The target is a bacterial protein containing a TfoX N-terminal domain, and the sequence used here may be only one domain of it. Its binding site combines several strands with loops rich in aromatic and charged residues.

Target sequence: MAEPYLERLVTMVGGARPKTSRGVRLQCRHFFSGAALYANGTICASLTPVGFAVKLSQESRAALLRDGRGKPLRYFEGGPIKKEYVLLSAAVLAEPAAVRAFLRESIRYATSGRQTRPTRR

Starting design, a helical minibinder of 94 residues: MSFYEKAREMLIKILKGELSFEKVVYKFAKENGVSIDELLKAMKKILREVINELKAGKFPKEVREFIKENLRDAVDYYEDDEFREEFEDFFEEQ

In silico complex, binder last:
Amino acid sequence: MAEPYLERLVTMVGGARPKTSRGVRLQCRHFFSGAALYANGTICASLTPVGFAVKLSQESRAALLRDGRGKPLRYFEGGPIKKEYVLLSAAVLAEPAAVRAFLRESIRYATSGRQTRPTRR
Amino acid sequence: MSFYEKAREMLIKILKGELSFEKVVYKFAKENGVSIDELLKAMKKILREVINELKAGKFPKEVREFIKENLRDAVDYYEDDEFREEFEDFFEEQ
């Protein structure tokens, strides 16, 4: 079940590497029924049965929600919205150049020191 | 069996790769009359217990490494840095 997602994610990430900052370690791993991308040990993207999701800044996510290229991410029915992610449309996933651009943006977000705001709740 | 004991059995099966988290969690919560939030809170507590049991050598050797790898996925799911830091040394051991 996870095998097609990991192989596919590895290919997608390989296409994004040429313009990724030096010194960033990228690793794809199995993640539940799919795969996830880790940048310097921090998860930043996933490819699972619900689709292709990326961590992005709140501003970027809001724009994608407004223009219909993204939706809130839930990994399962009734589950919580994963607030730092946006689930990208099938149209985006069908465009390799768009996929690479979102992966690069997600990697930059995850490695910029803006990846996660402290949650004190 | 209590809800907590059933949730623990389910979570152990997930960690062993016998059940798929995203396929079973909704149905389990519904069947046991609890909210998803309540189930997720219980599972977080159970994850702490399982990690402590692994540290104490309680699981059979042939499944420990497999459970340890799937625990990383489960802990990462919560996106809770404080929770993750509780086990930083455990996940970074050679």

The target's strands present R29, H30, Y38 and I43. One of its loops carries F31, F32 and S33, and another runs from Y75 to E84. All structures and binding effects here are computed rather than measured. Each design is made from the best so far, called the incumbent, and compared with it.

## Design 1: D81E

The binder's D81, in helix 5, only grazes target T116. Under D81E, the interface is predicted to become neither stronger nor weaker, so the starting design remains the incumbent. The longer glutamate cannot be placed reliably, leaving its contacts unknown.

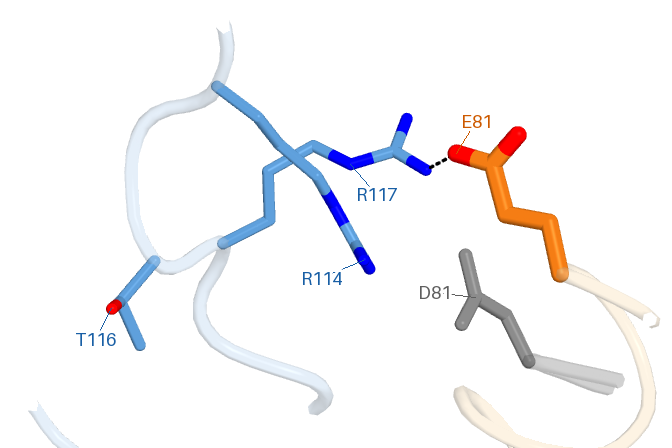
D81E beside target R114, T116 and R117, with the old side chain gray, the new one orange and target residues blue. Each close-up shows one of several predicted models, with close polar atoms joined by dashes; some don't hold up in repeat predictions, and the text doesn't count them.

## Design 2: R84T

Also in helix 5, the binder's R84 has no consistent partner on the target. Predicted binding by the R84T variant resembles that of the incumbent, and the change is dropped. The threonine's placement is uncertain, but the arginine seems to contribute little here.

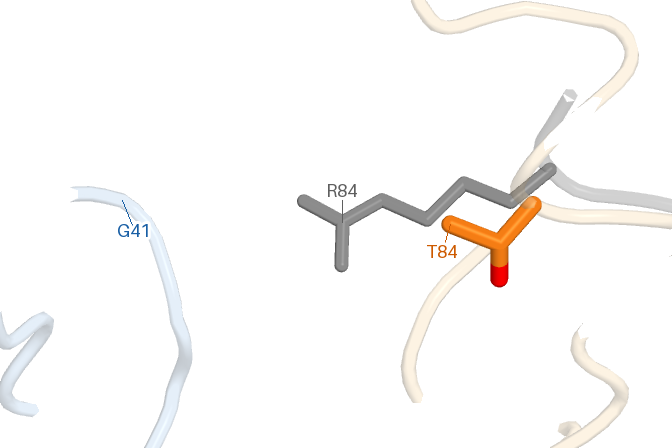
R84T shown with target G41.

## Design 3: D73S

In binder helix 4, D73 rests against target F31. After D73S, computed affinity is greatly improved, and this design becomes the incumbent.

The serine hydrogen-bonds to the backbone of target H30 and touches both F31 and F32. Nearby, binder R72, A74 and D76 gain packing against target R29, F32 and Y38, respectively. A carboxylate is costly to bury beside aromatic rings, so a small neutral hydroxyl probably lets the helix settle closer.

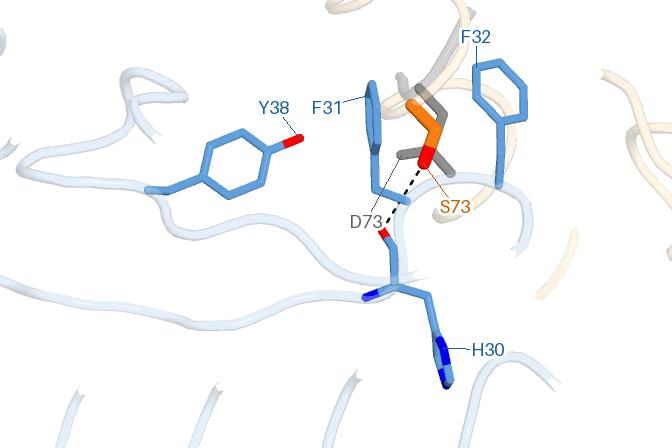
D73S among target H30, F31, F32 and Y38.

## Design 4: D81F

In this incumbent, binder D81 makes no lasting contact. Where D81F is made, modelled affinity is preserved, and the aspartate stays. The phenylalanine lies against target R117, and binder Y77 picks up target P80, so added contacts need not bring a predicted gain.

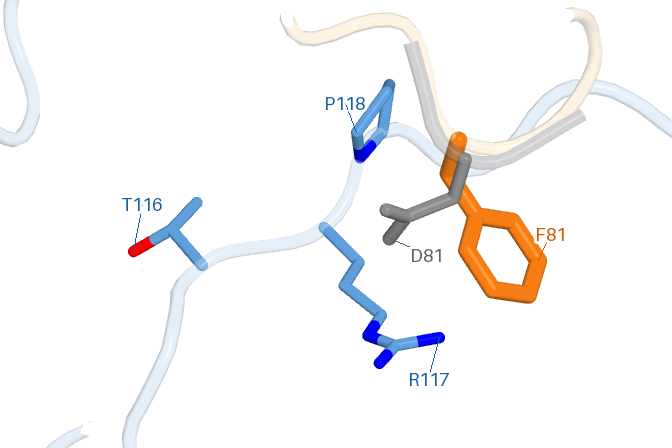
D81F near target T116, R117 and P118.

## Design 5: I36P

From binder helix 3, I36 leans on target F76. Under I36P, the expected strength of the interface is about the same, and the incumbent stands. Proline touches target F76 and G78, and a few contacts appear elsewhere, but binder Y77 loses target F76. Gains and losses may cancel.

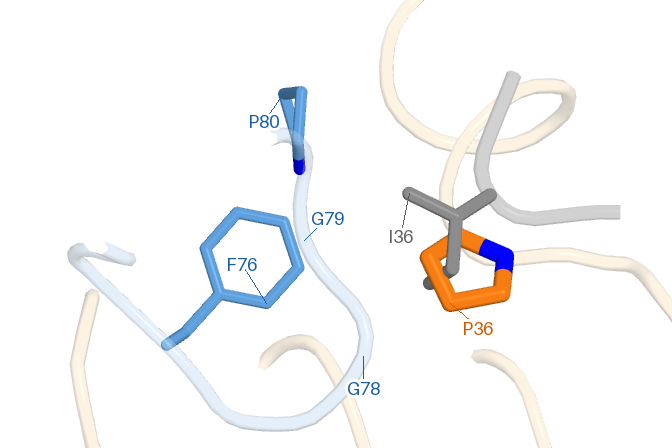
I36P beside target F76, G78, G79 and P80.

## Design 6: S73I

The binder's S73 bonds to the backbone of target H30 and sits against F31 and F32. Predicted binding by the S73I variant trails that of the incumbent, so serine is retained. Isoleucine touches all three residues but cannot supply the hydrogen bond. Removing the original charge is apparently only part of serine's advantage, with its hydroxyl or small size also counting.

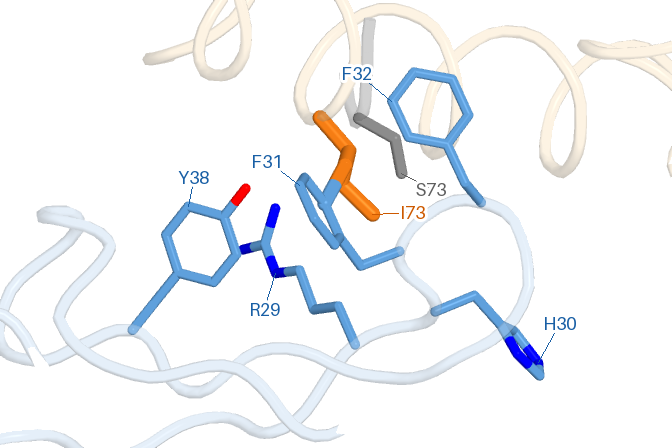
S73I with target R29, H30, F31, F32 and Y38.

## Design 7: D76S

The binder's D76, in helix 4, touches target Y38 and hydrogen-bonds to it. Predicted affinity after D76S is much improved, and the new incumbent carries both serines.

Binder S76 gives up that hydrogen bond but nestles against target Y38 and I43. Binder E69 now packs against target R29, while binder E79 reaches target K83 and bonds to its backbone. A small uncharged residue likely suits this largely nonpolar patch better than an acid does.

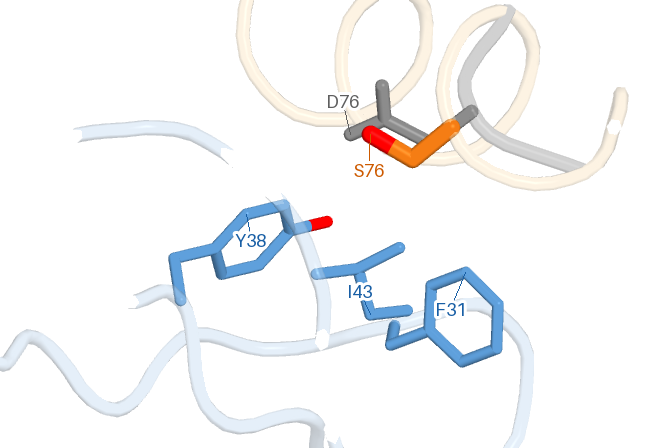
D76S facing target F31, Y38 and I43.

## Design 8: E22D and Y77I

In binder helix 2, E22 touches target F32 and hydrogen-bonds to the side chain and backbone of S33. In helix 4, binder Y77 contacts target F32, Y75, F76 and K82. Where E22D and Y77I are made together, computed affinity falls steeply, and both are discarded.

The aspartate keeps the bonds to target S33. The isoleucine retains only packing with target F32 and a backbone bond to K82, and binder I36 and S76 also lose packing. Removal of the broad tyrosine ring is a plausible cause, although neither change is tested alone.

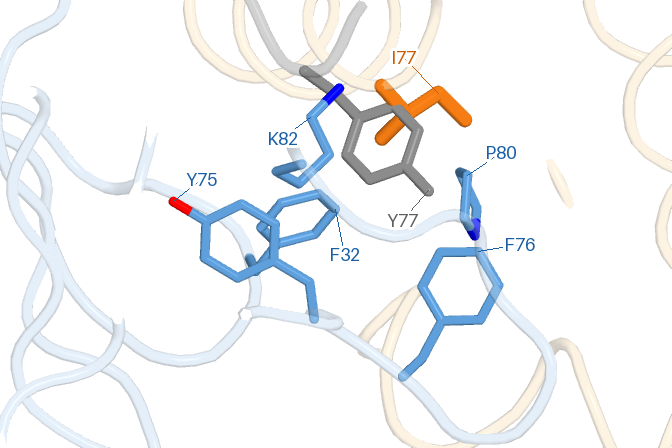
Y77I amid target F32, Y75, F76, P80 and K82.

## Design 9: D81E

Binder D81, still without a regular partner, again becomes glutamate, now alongside both serines. Under this change, the modelled interface is about as strong as before, and the incumbent is kept. The glutamate reaches target R117, while binder E79 loses its packing against target K83.

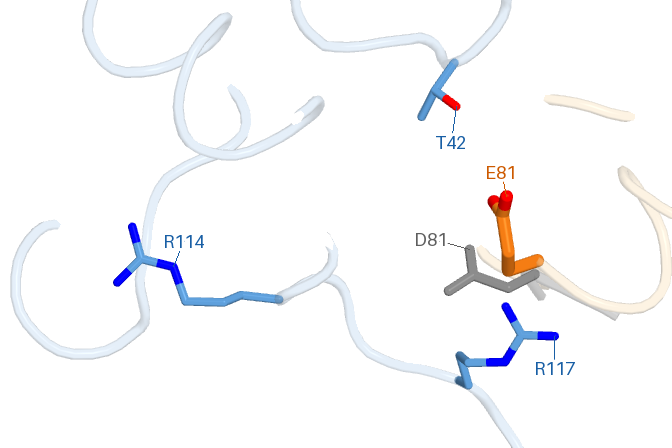
D81E with target T42, R114 and R117.

## Design 10: R72D

In helix 4, binder R72 lies against target Y38 and R29, despite sharing the latter's positive charge. Predicted binding by the R72D variant falls far behind that of the incumbent, so arginine stays.

The aspartate forms a salt bridge with target R29 but loses the arginine's packing. Binder S73 also loses its bond to target H30, and binder S76 leaves target Y38 and I43. The seating of the helix seems to matter more than one matched pair of charges.

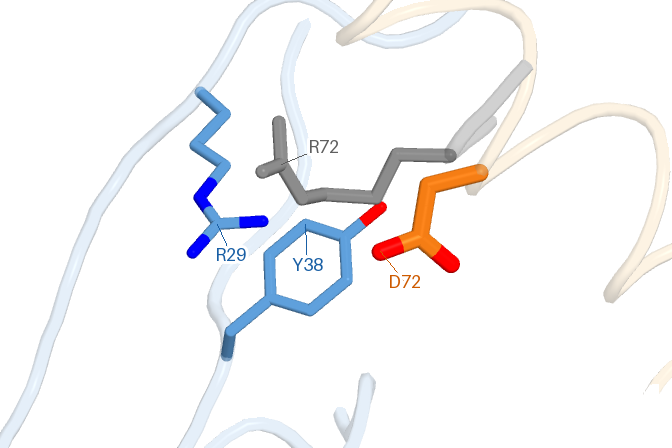
R72D opposite target R29 and Y38.

## Design 11: E69T

The binder's E69, also in helix 4, packs against target R29 and forms a salt bridge with it. After E69T, expected affinity is reduced, and the change is rejected. Threonine merely brushes target H30, and binder S76 loses target Y38. The missing salt bridge and packing probably outweigh the contacts that binder E79 gains with target K82 and Y85.

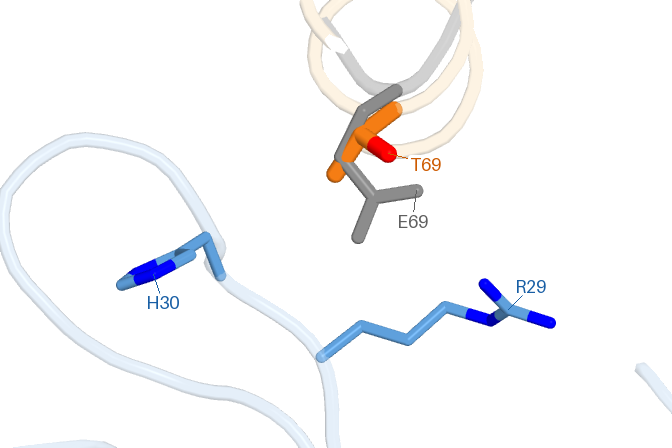
E69T near target R29 and H30.

## Design 12: R72L and D81L

Leucine replaces both binder R72, which rests on target R29 and Y38, and the mostly unengaged binder D81. With this pair, predicted affinity slips, and neither is adopted.

Binder L72 keeps both partners without the charge repulsion, and L81 skims target R117. However, binder S76 loses target Y38, and binder E79 loses target K83. Since other changes at position 81 make little difference, suspicion falls on R72L, though the pair cannot establish this.

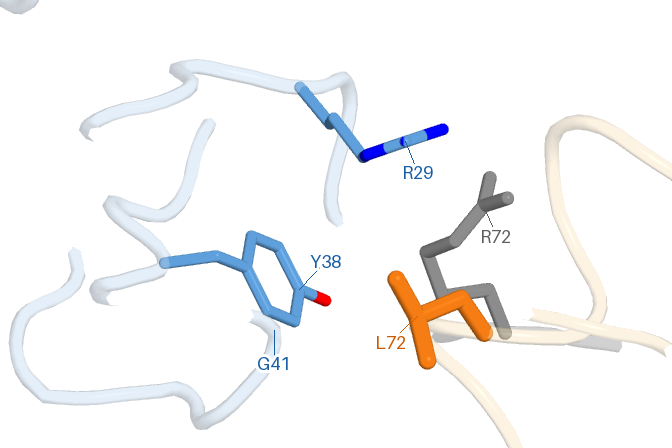
R72L beside target R29, Y38 and G41.

## Design 13: E79M

From a binder loop, E79 touches target K82 and K83 and hydrogen-bonds to the backbones of K83 and E84, close to the latter's negative charge. Under E79M, the interface is predicted to become much weaker, and glutamate is kept.

Methionine makes only a bond from its own backbone to target K82, and the binder shifts position. Despite some new contacts, binder F21 and V25 leave target F76, and binder E22 loses its bond to the backbone of target S33. The carboxylate at position 79 probably helps fix the binder's orientation.

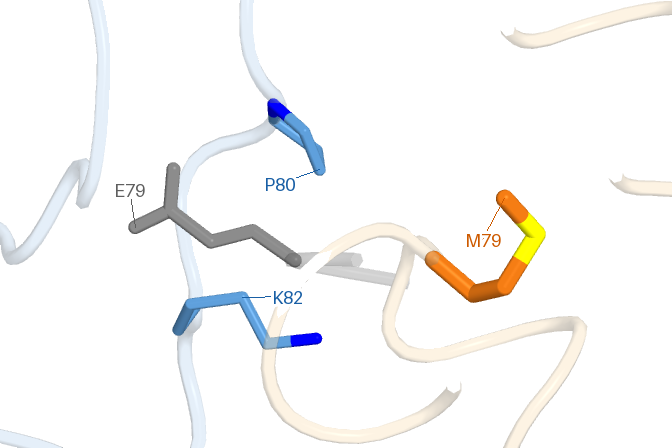
E79M near target P80 and K82, with the old binder overlaid on the new pose.

## Design 14: E69D

This change shortens binder E69, the packing and salt-bridge partner of target R29, while keeping its charge. Computed binding by the E69D variant trails that of the incumbent, which stays. Aspartate preserves the salt bridge but not the packing. Taken with E69T, this suggests that charge alone is insufficient and that glutamate's length matters.

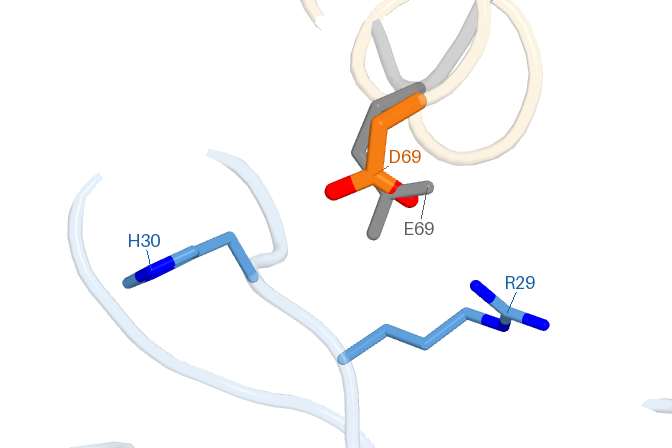
E69D alongside target R29 and H30.

## Design 15: V25T and I36V

Binder V25 in helix 2 and I36 in helix 3 both contact target F76. After V25T and I36V, predicted affinity is improved, and the pair enters the incumbent.

Both new residues still touch target F76. Binder V36 and Y26 gain target G78, and binder E22 gains target F76. Slightly less bulk may let this target loop approach more closely, but neither change can be credited separately.

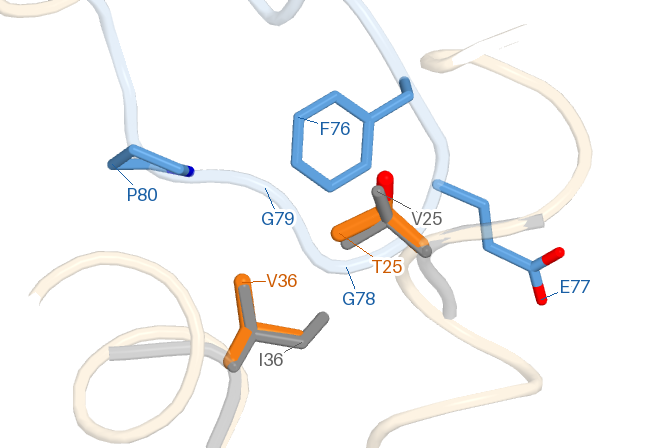
V25T and I36V around the target loop from F76 to P80.

## Design 16: E22D and S76E

Binder E22 now touches target F32, S33 and F76, while binder S76 sits on target Y38 and I43. Where E22D and S76E are combined, modelled affinity drops sharply, and the incumbent holds.

The aspartate keeps the hydrogen bonds to target S33 but loses the packing. The new glutamate touches only target I43, and binder E69 loses packing against target R29. Returning an acid to position 76 may be costly, yet E22D also appears in design 8 and could contribute to both losses.

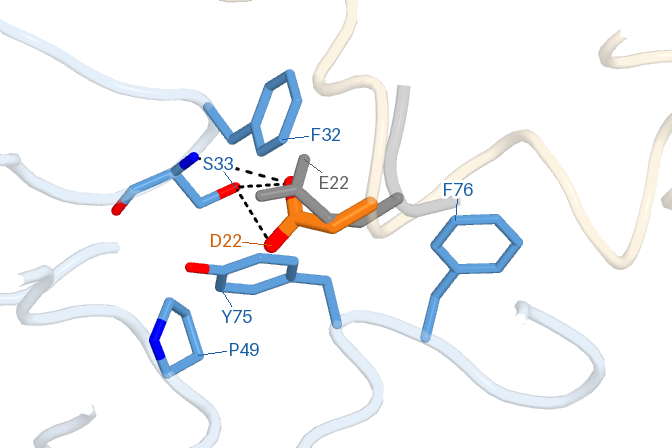
E22D with target F32, S33, P49, Y75 and F76.

## Design 17: F21Y

In binder helix 2, F21 meets the rings of target F32 and F76. Under F21Y, the predicted interface is about equally strong, so phenylalanine remains. Tyrosine keeps both partners, although binder E22 loses target F76. The ring seems to do the work, with no evident benefit from the hydroxyl.

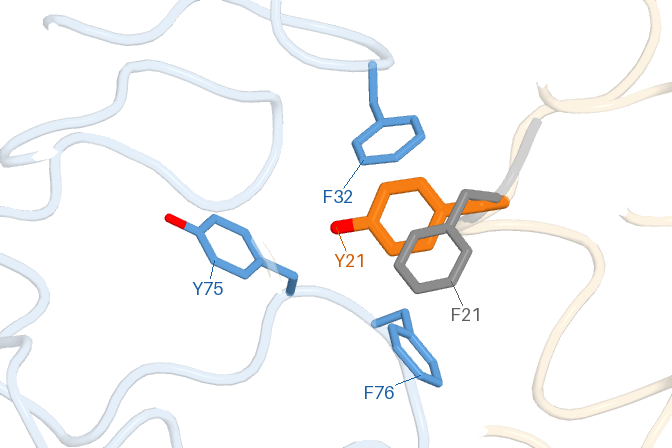
F21Y against target F32, Y75 and F76.

## What the target wants

The best design overall is design 15, which carries V25T, I36V, D73S and D76S. It is predicted to bind far better than the start, and its interface is modelled with confidence.

Final sequence: MSFYEKAREMLIKILKGELSFEKVTYKFAKENGVSVDELLKAMKKILREVINELKAGKFPKEVREFIKENLRSAVSYYEDDEFREEFEDFFEEQ

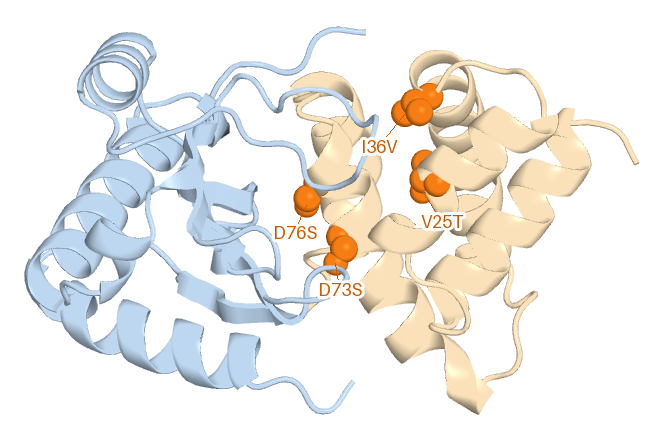
The final complex, with the target pale blue, the binder pale orange and side chains that differ from the start as orange spheres.

Along binder helix 4, the predictions favor small neutral side chains at positions 73 and 76: one serine bonds to the backbone of target H30, and the other fits against target Y38 and I43. Beside them, they favor long charged residues, with binder E69 and R72 both lying against target R29.

Around target F32 and F76, the favored binder keeps aromatic rings at positions 21 and 77 and pairs T25 with V36. Its glutamates E22 and E79 hold the target's loops through hydrogen bonds to S33 and to the backbones of K83 and E84. The changes tried at binder positions 81 and 84 matter little.

The predictions argue against acids at binder positions 73 and 76, a bulky isoleucine at 73 and shorter residues at 69 or 72. They also caution against replacing binder R72 or E79 merely because a like charge is nearby, since their packing and hydrogen bonds appear to be worth more than the repulsion costs.